Mutating a nanobody against UPF0250 protein PP_4802

The starting design is a nanobody that rests mainly through CDR2 on a helix and nearby loops of its target, UPF0250 protein PP_4802. Every structure and binding outcome here is a computational prediction, not a measurement.

Target sequence: MSEPDVKSHKIEFPCDDYPIKVIGDTVVGFKDMVIEVLSKHAKVDLSTLAERQSKEGKYTTVQLHIVAESENQLHDINSALRATGIVKMVL

Starting nanobody: EVQLVESGGGLVQAGESLRLSCAASGSISSFIYVGWYRQPPGKQREGVAAILSSGLIGYAESVKGRFAISKANAKNTVYLQMNSLRPEDTAVYYCKVILGSTEYWGQGTQVTVSS

Modelled complex:
């Protein structure tokens, strides 16, 4: 006899339009590096791509939408981005 | 402390190639970032090419298809192969690495491309 599942407050998957914001040290090609990492894990909507630098230029933010298919996928994405050593925050 | 020494700069004519080297005193496999910057005359320093420890590579749009960054871990050396050089590539070229949270810079090597 299985116990009834307690519903979580987590996102329902798949989420076709999941926003990701990636903030890291400004290095040449940062946008392309982020896209490369994300594309290995998820379908990326490049039409949603935005890039900006902080006021002093120290940090670059890349944001775009992906198709998020599971919580594990999002965790793997977070881990892959942090493994670059230059990503400071993933939102 | 990491010491970086660039070499391979010089005077060349447009269309020629140069290969820059950056010898590091520490193991380059330990750096989260290795890369090249340049400072053209009278301009601010700008990024040229980078390799992350993950193997991700980035280039400035102006050098894509002409320059190639690489590294030889056994030699603790980072390279920048510069092909099809143009007068606007004239600059002092600097090697940069990041170890932990600390940036290290070389003293630079001059590249001058005449038309």
């Amino acid at each position: 006899m299985s116990e009834p599942d307690v519903k979580s407050h987590k996102i329902e998957f798949p989420c076709d339009d999941y926003p990701i914001k990636v903030i890291g040290d400004t290095v040449v090609g940062f946008k392309d590096m982020v896209i490369e990492v994300l594309s290995k894990h998820a379908k990326v909507d490049l039409s949603t791509l935005a890039e900006r630098q902080s006021k002093e230029g120290k940090y670059t933010t890349v944001q775009l939408h992906i198709v998020a298919e599971s919580e594990n996928q999002l965790h793997d994405i977070n881990s892959a981005l942090r493994a670059t050593g230059i990503v400071k925050m993933v939102l | 402390e990491v010491q970086l020494v660039e070499s391979g700069g010089g005077l060349v004519q447009a269309g020629e190639s140069l290969r820059l080297s950056c010898a590091a005193s520490g193991s380059i496999s330990s750096f989260i970032y290795v890369g090249w910057y340049r400072q053209p005359p009278g301009k601010q320093r700008e990024g040229v090419a980078a390799i992350l420890s993950s193997g991700l590579i980035g280039y400035a749009e102006s050098v894509k298809g002409r320059f190639a960054i690489s590294k030889a871990n056994a030699k603790n050396t980072v390279y920048l192969q510069m092909n099809s050089l143009r007068p606007e590539d004239t600059a002092v070229y600097y090697c940069k690495v990041i170890l932990g949270s600390t940036e290290y810079w070389g003293q630079g090597t001059q590249v001058t491309v005449s038309s």

Numbering runs sequentially along each chain, and mutated positions always belong to the binder. In CDR1, Y33 lies against target V27. In CDR2, L52 meets target M33 and I86, while L56 covers target M33, E36 and V37. Framework K64 forms a salt bridge with target D32. Each variant is made from and compared with the template, the best design so far.

Problem: Y33 and L52 cover target V27, M33 and I86. What follows from Y to G at position 33 and L to W at position 52?

Solution: The variant scores far below the template and has no reliable pose. Removing one ring while adding a larger one elsewhere may spoil the hydrophobic fit.

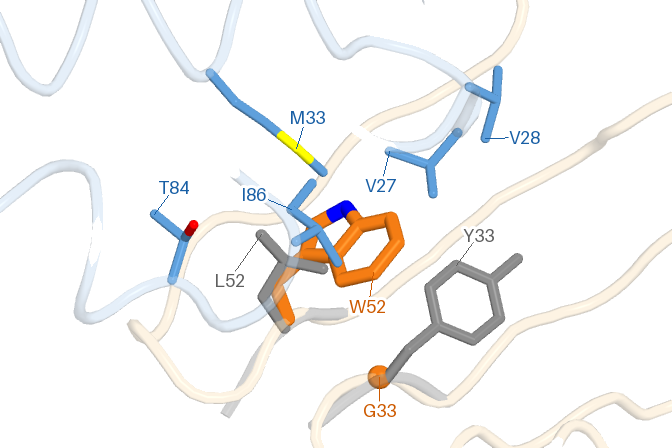
Y to G at position 33 and L to W at position 52, overlaid on the template's pose near target V27, M33 and I86, with old side chains gray, new ones orange and target residues blue. Here and below, any dashes link polar atoms that lie close in one sampled model; the text follows the consensus of the predictions, so the two can differ.

Problem: I32 and S54 graze the target around T84, and A50 grazes target V28 and M33. What about I to E at position 32, A to I at position 50 and S to L at position 54?

Solution: Predicted affinity is much lower, and the placement is uncertain. Added bulk or a charge beside target I86 could be responsible.

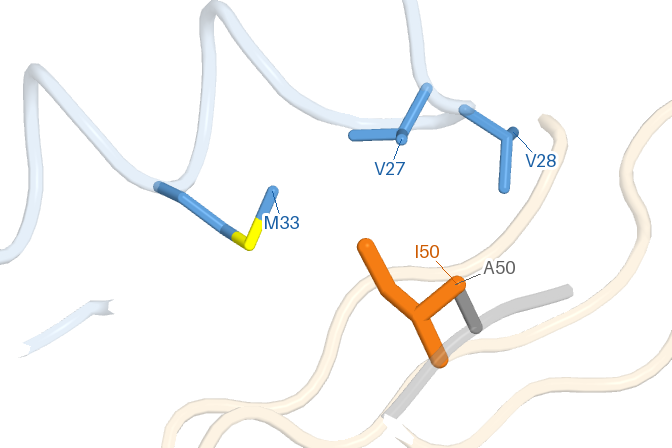
A to I at position 50, near target V27, V28 and M33.

Problem: Y33 meets target V27, and L56 meets the target helix. How do Y to N at position 33 and L to V at position 56 fare?

Solution: The pair is predicted to be very damaging. No dependable pose emerges, perhaps because both side chains offer less nonpolar surface.

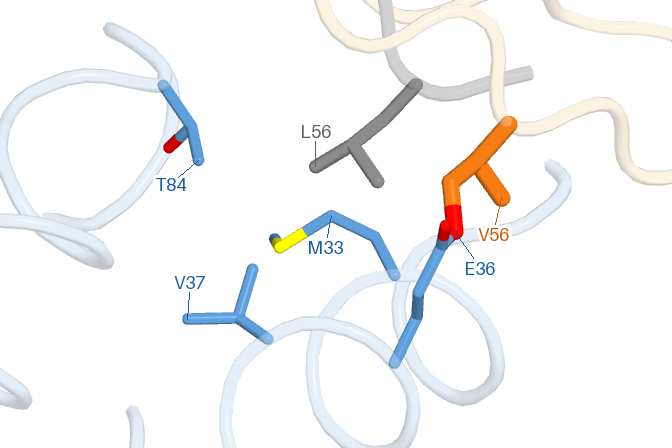
L to V at position 56, near target M33, E36 and V37.

Problem: Y33, L52 and L56 cover the patch around target V27 and M33. What happens with Y to L at position 33, L to I at position 52 and L to Y at position 56?

Solution: This variant scores far below the template, without a clear pose. All three replacements can pack on nonpolar surfaces, so shape probably matters too.

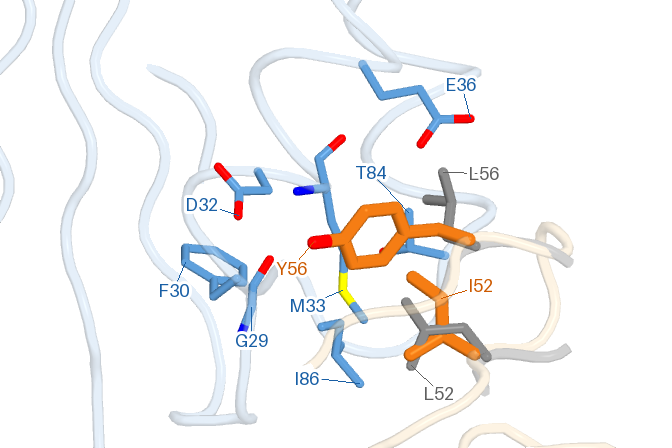
L to I at position 52 and L to Y at position 56, overlaid on the template's pose near target M33 and I86.

Problem: S54 skims target T84, I57 target M33, and Y59 target V28 and G29. What of S to N at position 54, I to L at position 57 and Y to H at position 59?

Solution: Predicted affinity is lower. The pose is unresolved, and these light contacts do not explain the loss.

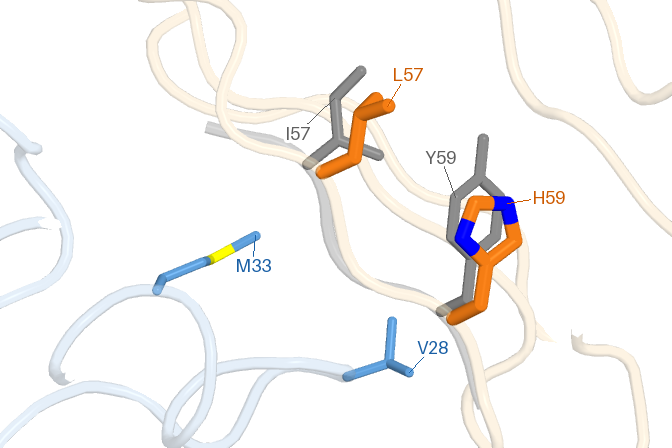
I to L at position 57 and Y to H at position 59, near target V28 and M33.

Problem: I32 brushes target T84 to I86, and L56 lies on the target helix. What do I to L at position 32 and L to V at position 56 do?

Solution: Though conservative, they are predicted to be very damaging and leave no settled pose. Valine may reach the helix poorly, but it is never tested alone.

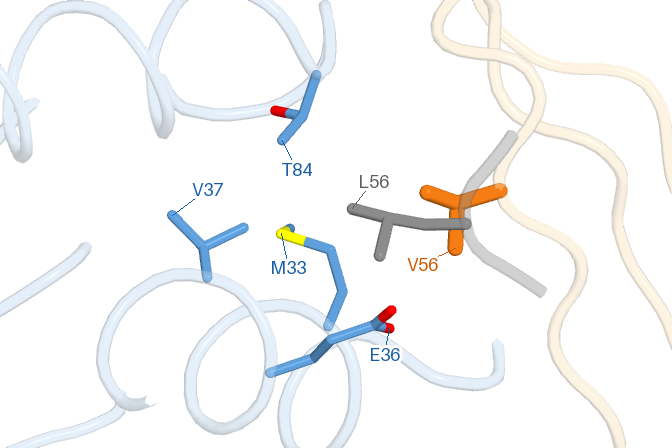
L to V at position 56, beside target M33, E36 and V37.

Problem: Y33 meets target V27, while I32 and I57 graze target I86 and M33, respectively. What follows I to E at position 32, Y to D at position 33 and I to L at position 57?

Solution: Predicted affinity is far lower, with no trustworthy pose. Adjacent acidic side chains probably suit this nonpolar patch poorly.

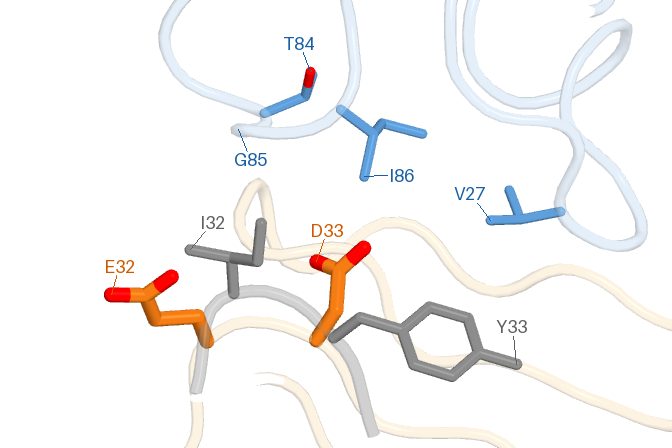
I to E at position 32 and Y to D at position 33, overlaid on the template's pose near target V27 and I86.

Problem: I57 and G58 brush target M33, and E103 in CDR3 has no lasting contact. What about I to L at position 57, G to L at position 58 and E to D at position 103?

Solution: The variant scores far below the template. It cannot be placed reliably, so contacts offer no explanation.

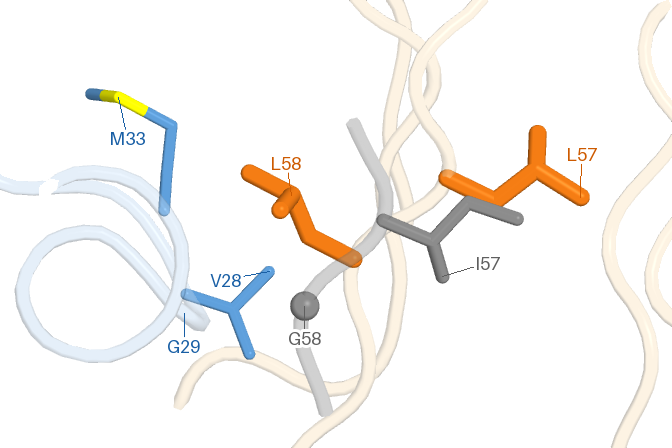
I to L at position 57 and G to L at position 58, near target V28, G29 and M33.

Problem: S54 lightly touches target T84, as I57 and G58 do target M33. How do S to T at position 54, I to T at position 57 and G to L at position 58 fare?

Solution: They are predicted to be very damaging, and the pose is uncertain. Leucine at position 58 recurs, making it a suspect without isolating it.

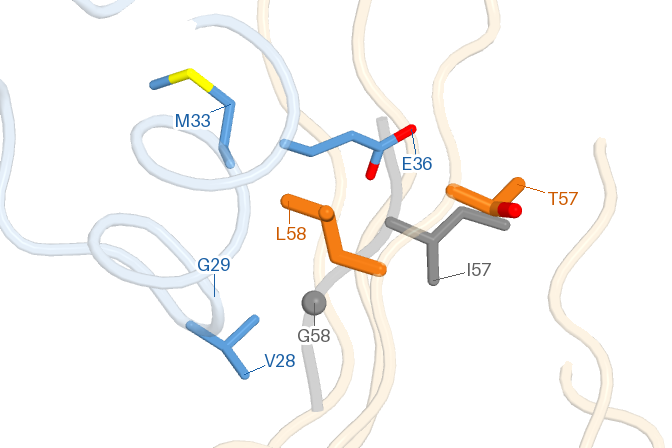
I to T at position 57 and G to L at position 58, near target V28, G29 and M33.

Problem: I32 grazes target T84 to I86, L56 covers the target helix, and G58 grazes target V28, G29 and M33. What comes of I to N at position 32, L to W at position 56 and G to S at position 58?

Solution: Predicted affinity is lower. In a shifted pose, W56 rests on target D32 and M33, while N32 and S58 make only light contact. These may not repay the lost packing on target E36 and V37 and the lost salt bridge from binder K64.

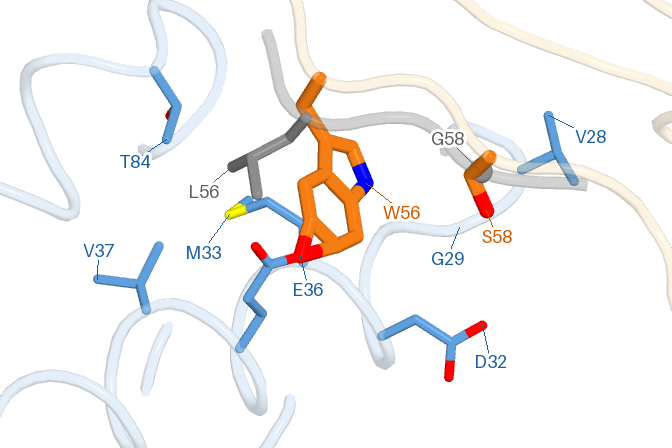
L to W at position 56 and G to S at position 58, near target G29, D32 and M33.

Problem: L52 sits on target M33 and I86, and I57 and G58 skim target M33. What about L to S at position 52, I to V at position 57 and G to M at position 58?

Solution: The result scores far below the template and lacks a definite pose. A small polar serine may leave the hydrophobic patch uncovered.

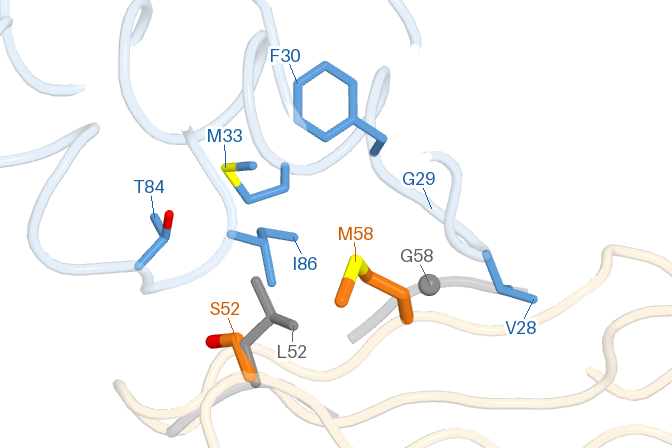
L to S at position 52 and G to M at position 58, near target V28, M33 and I86.

Problem: L52 meets target M33 and I86, S54 brushes target T84, and Y59 brushes target V28 and G29. What follows L to F at position 52, S to D at position 54 and Y to L at position 59?

Solution: The combination is predicted to be very damaging. With no reliable pose, the contacts cannot single out a cause.

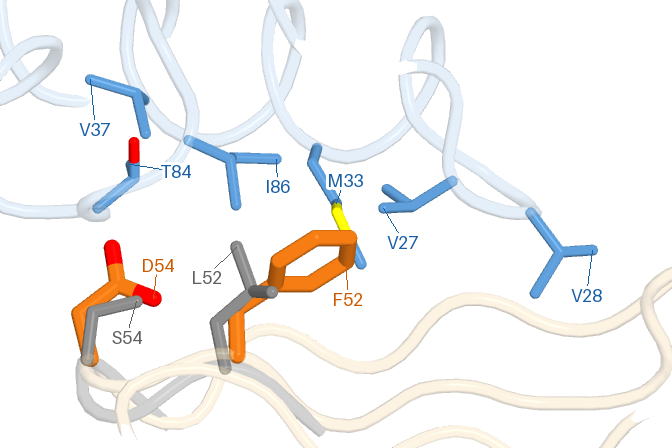
L to F at position 52 and S to D at position 54, overlaid on the template's pose near target M33, T84 and I86.

Problem: S54 grazes target T84, L56 covers target M33, E36 and V37, and G58 grazes target V28, G29 and M33. What of S to N at position 54, L to F at position 56 and G to Y at position 58?

Solution: This variant scores above the starting design and becomes the template. The pose shifts: N54 packs against target T84, F56 against target D32, M33 and E36, and Y58 against target V28, G29 and D32. Binder Y33 and framework Y37 gain hydrogen bonds to the backbone of target V28, which Y37 also packs against. The broader contact probably outweighs the loss of binder K64's salt bridge, though no single mutation can be credited.

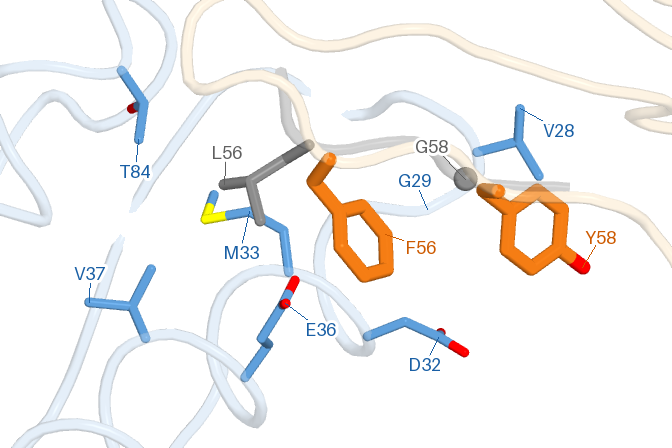
L to F at position 56 and G to Y at position 58, near target V28, G29, D32, M33 and E36.

Problem: S53 hydrogen-bonds to the backbone of target T84, while F56 and Y58 both meet target D32. What happens with S to L at position 53, F to L at position 56 and Y to R at position 58?

Solution: Predicted affinity is much lower, with no settled pose. Leucine lacks serine's hydroxyl and two rings disappear, and either loss could matter.

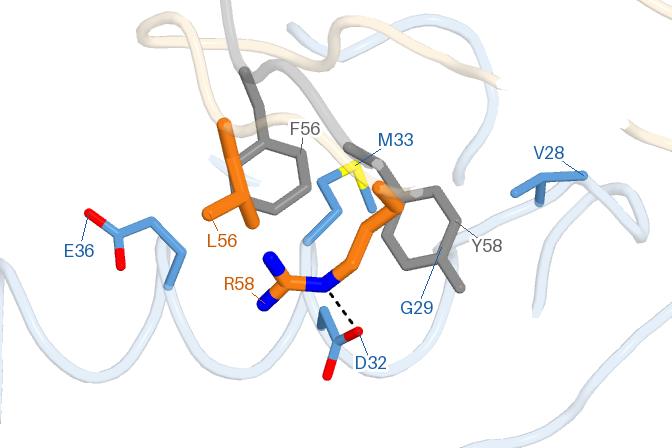
F to L at position 56 and Y to R at position 58, near target G29, D32 and M33.

Problem: Y33 engages target V27 and V28, F56 the target helix, and Y58 the loop before it. How do Y to W at position 33, F to W at position 56 and Y to Q at position 58 fare?

Solution: The variant scores far below the template, and its placement is unclear. The tryptophans may fit awkwardly, and glutamine offers no flat ring.

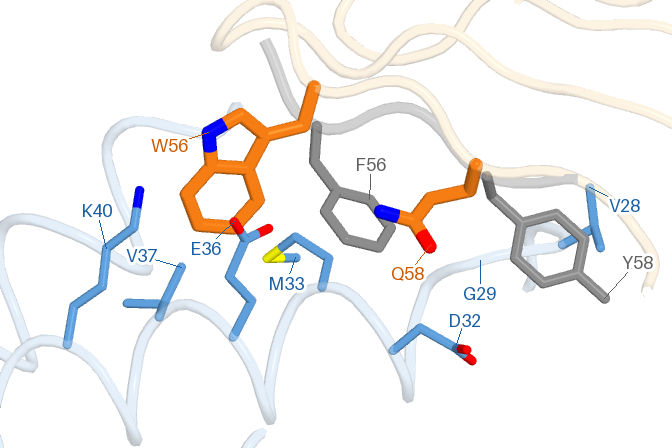
F to W at position 56 and Y to Q at position 58, overlaid on the template's pose near target D32, M33 and E36.

Problem: L52 rests on target M33 and I86, and E103 has no lasting contact. What do L to F at position 52 and E to D at position 103 do?

Solution: They are predicted to be highly advantageous, and both enter the template. F52 keeps target M33 and I86 and adds target V27, G29 and F30, while D103 still has no steady partner. A ring filling this hydrophobic site is the likelier reason, although it is not isolated. Each mutation appears earlier in a low-scoring variant, so the surrounding residues seem to matter.

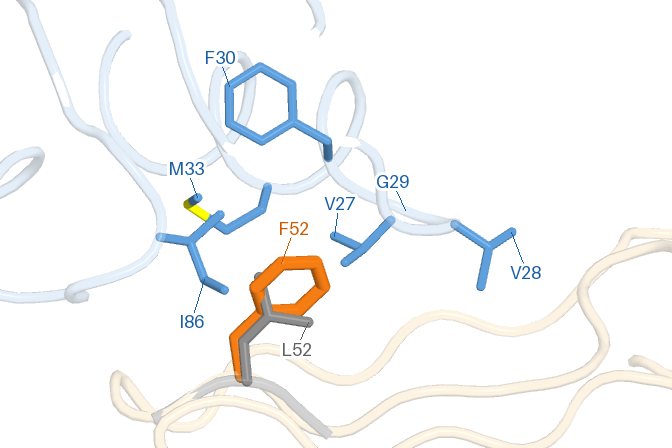
L to F at position 52, near target V27, G29, F30, M33 and I86.

Problem: I32 now lies against target G85 and I86, and F56 and Y58 cover the target helix and preceding loop. What about I to L at position 32, F to L at position 56 and Y to I at position 58?

Solution: Predicted affinity is far lower. L32 loses target I86, L56 loses target D32, I58 loses target V28, and N54 stops packing against target T84. Binder I98 gains target D25, apparently too little to offset the thinner packing.

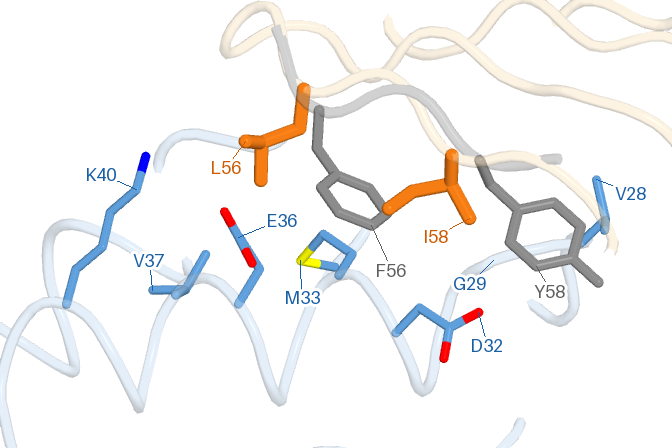
F to L at position 56 and Y to I at position 58, near target V28, D32 and M33.

Problem: Y33 covers target V27 and I86 and hydrogen-bonds to target V28, while Y58 covers target V28, G29 and D32. What follows Y to P at position 33 and Y to F at position 58?

Solution: The variant scores below the template. Both new residues keep their packing partners, but P33 lacks the hydrogen bond. Binder A50 and I98 gain packing on target V28 and D25, respectively, and the backbone of binder S101 hydrogen-bonds to target K58. The missing bond to target V28 or proline's rigidity may outweigh these gains, though F58 could contribute.

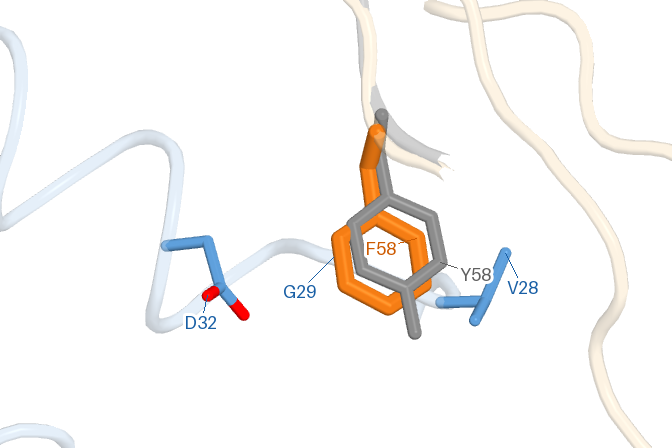
Y to F at position 58, near target V28, G29 and D32.

The best design overall carries F52, N54, F56, Y58 and D103. Its predicted affinity is far higher than that of the starting design, and its interface is modelled with confidence.

Final nanobody: EVQLVESGGGLVQAGESLRLSCAASGSISSFIYVGWYRQPPGKQREGVAAIFSNGFIYYAESVKGRFAISKANAKNTVYLQMNSLRPEDTAVYYCKVILGSTDYWGQGTQVTVSS

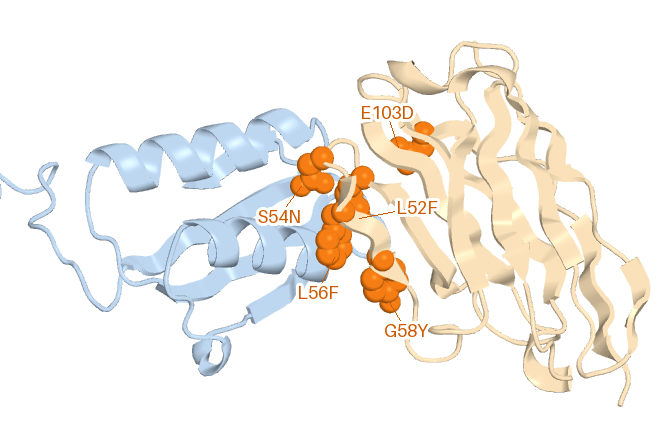
The whole final complex, with the target pale blue, the binder pale orange and side chains that differ from the start as orange spheres.

The predictions favor aromatic side chains over the patch formed by target V27 to M33, E36 and I86: phenylalanine at binder position 52 in the hydrophobic center, phenylalanine at 56 on the helix and tyrosine at 58 on the loop. They also favor tyrosines at 33 and 37 and serine at 53 for hydrogen bonds to the target backbone, with isoleucine at 32 and asparagine at 54 covering target T84 to I86. The salt bridge from binder K64 appears dispensable when packing improves.

The predictions disfavor combinations that put acidic residues at 32 or 33, replace the tyrosine at 33, put valine or tryptophan at 56, or trade the rings at 56 and 58 for nonaromatic side chains. Because every variant carries several mutations, these preferences apply most safely as a set.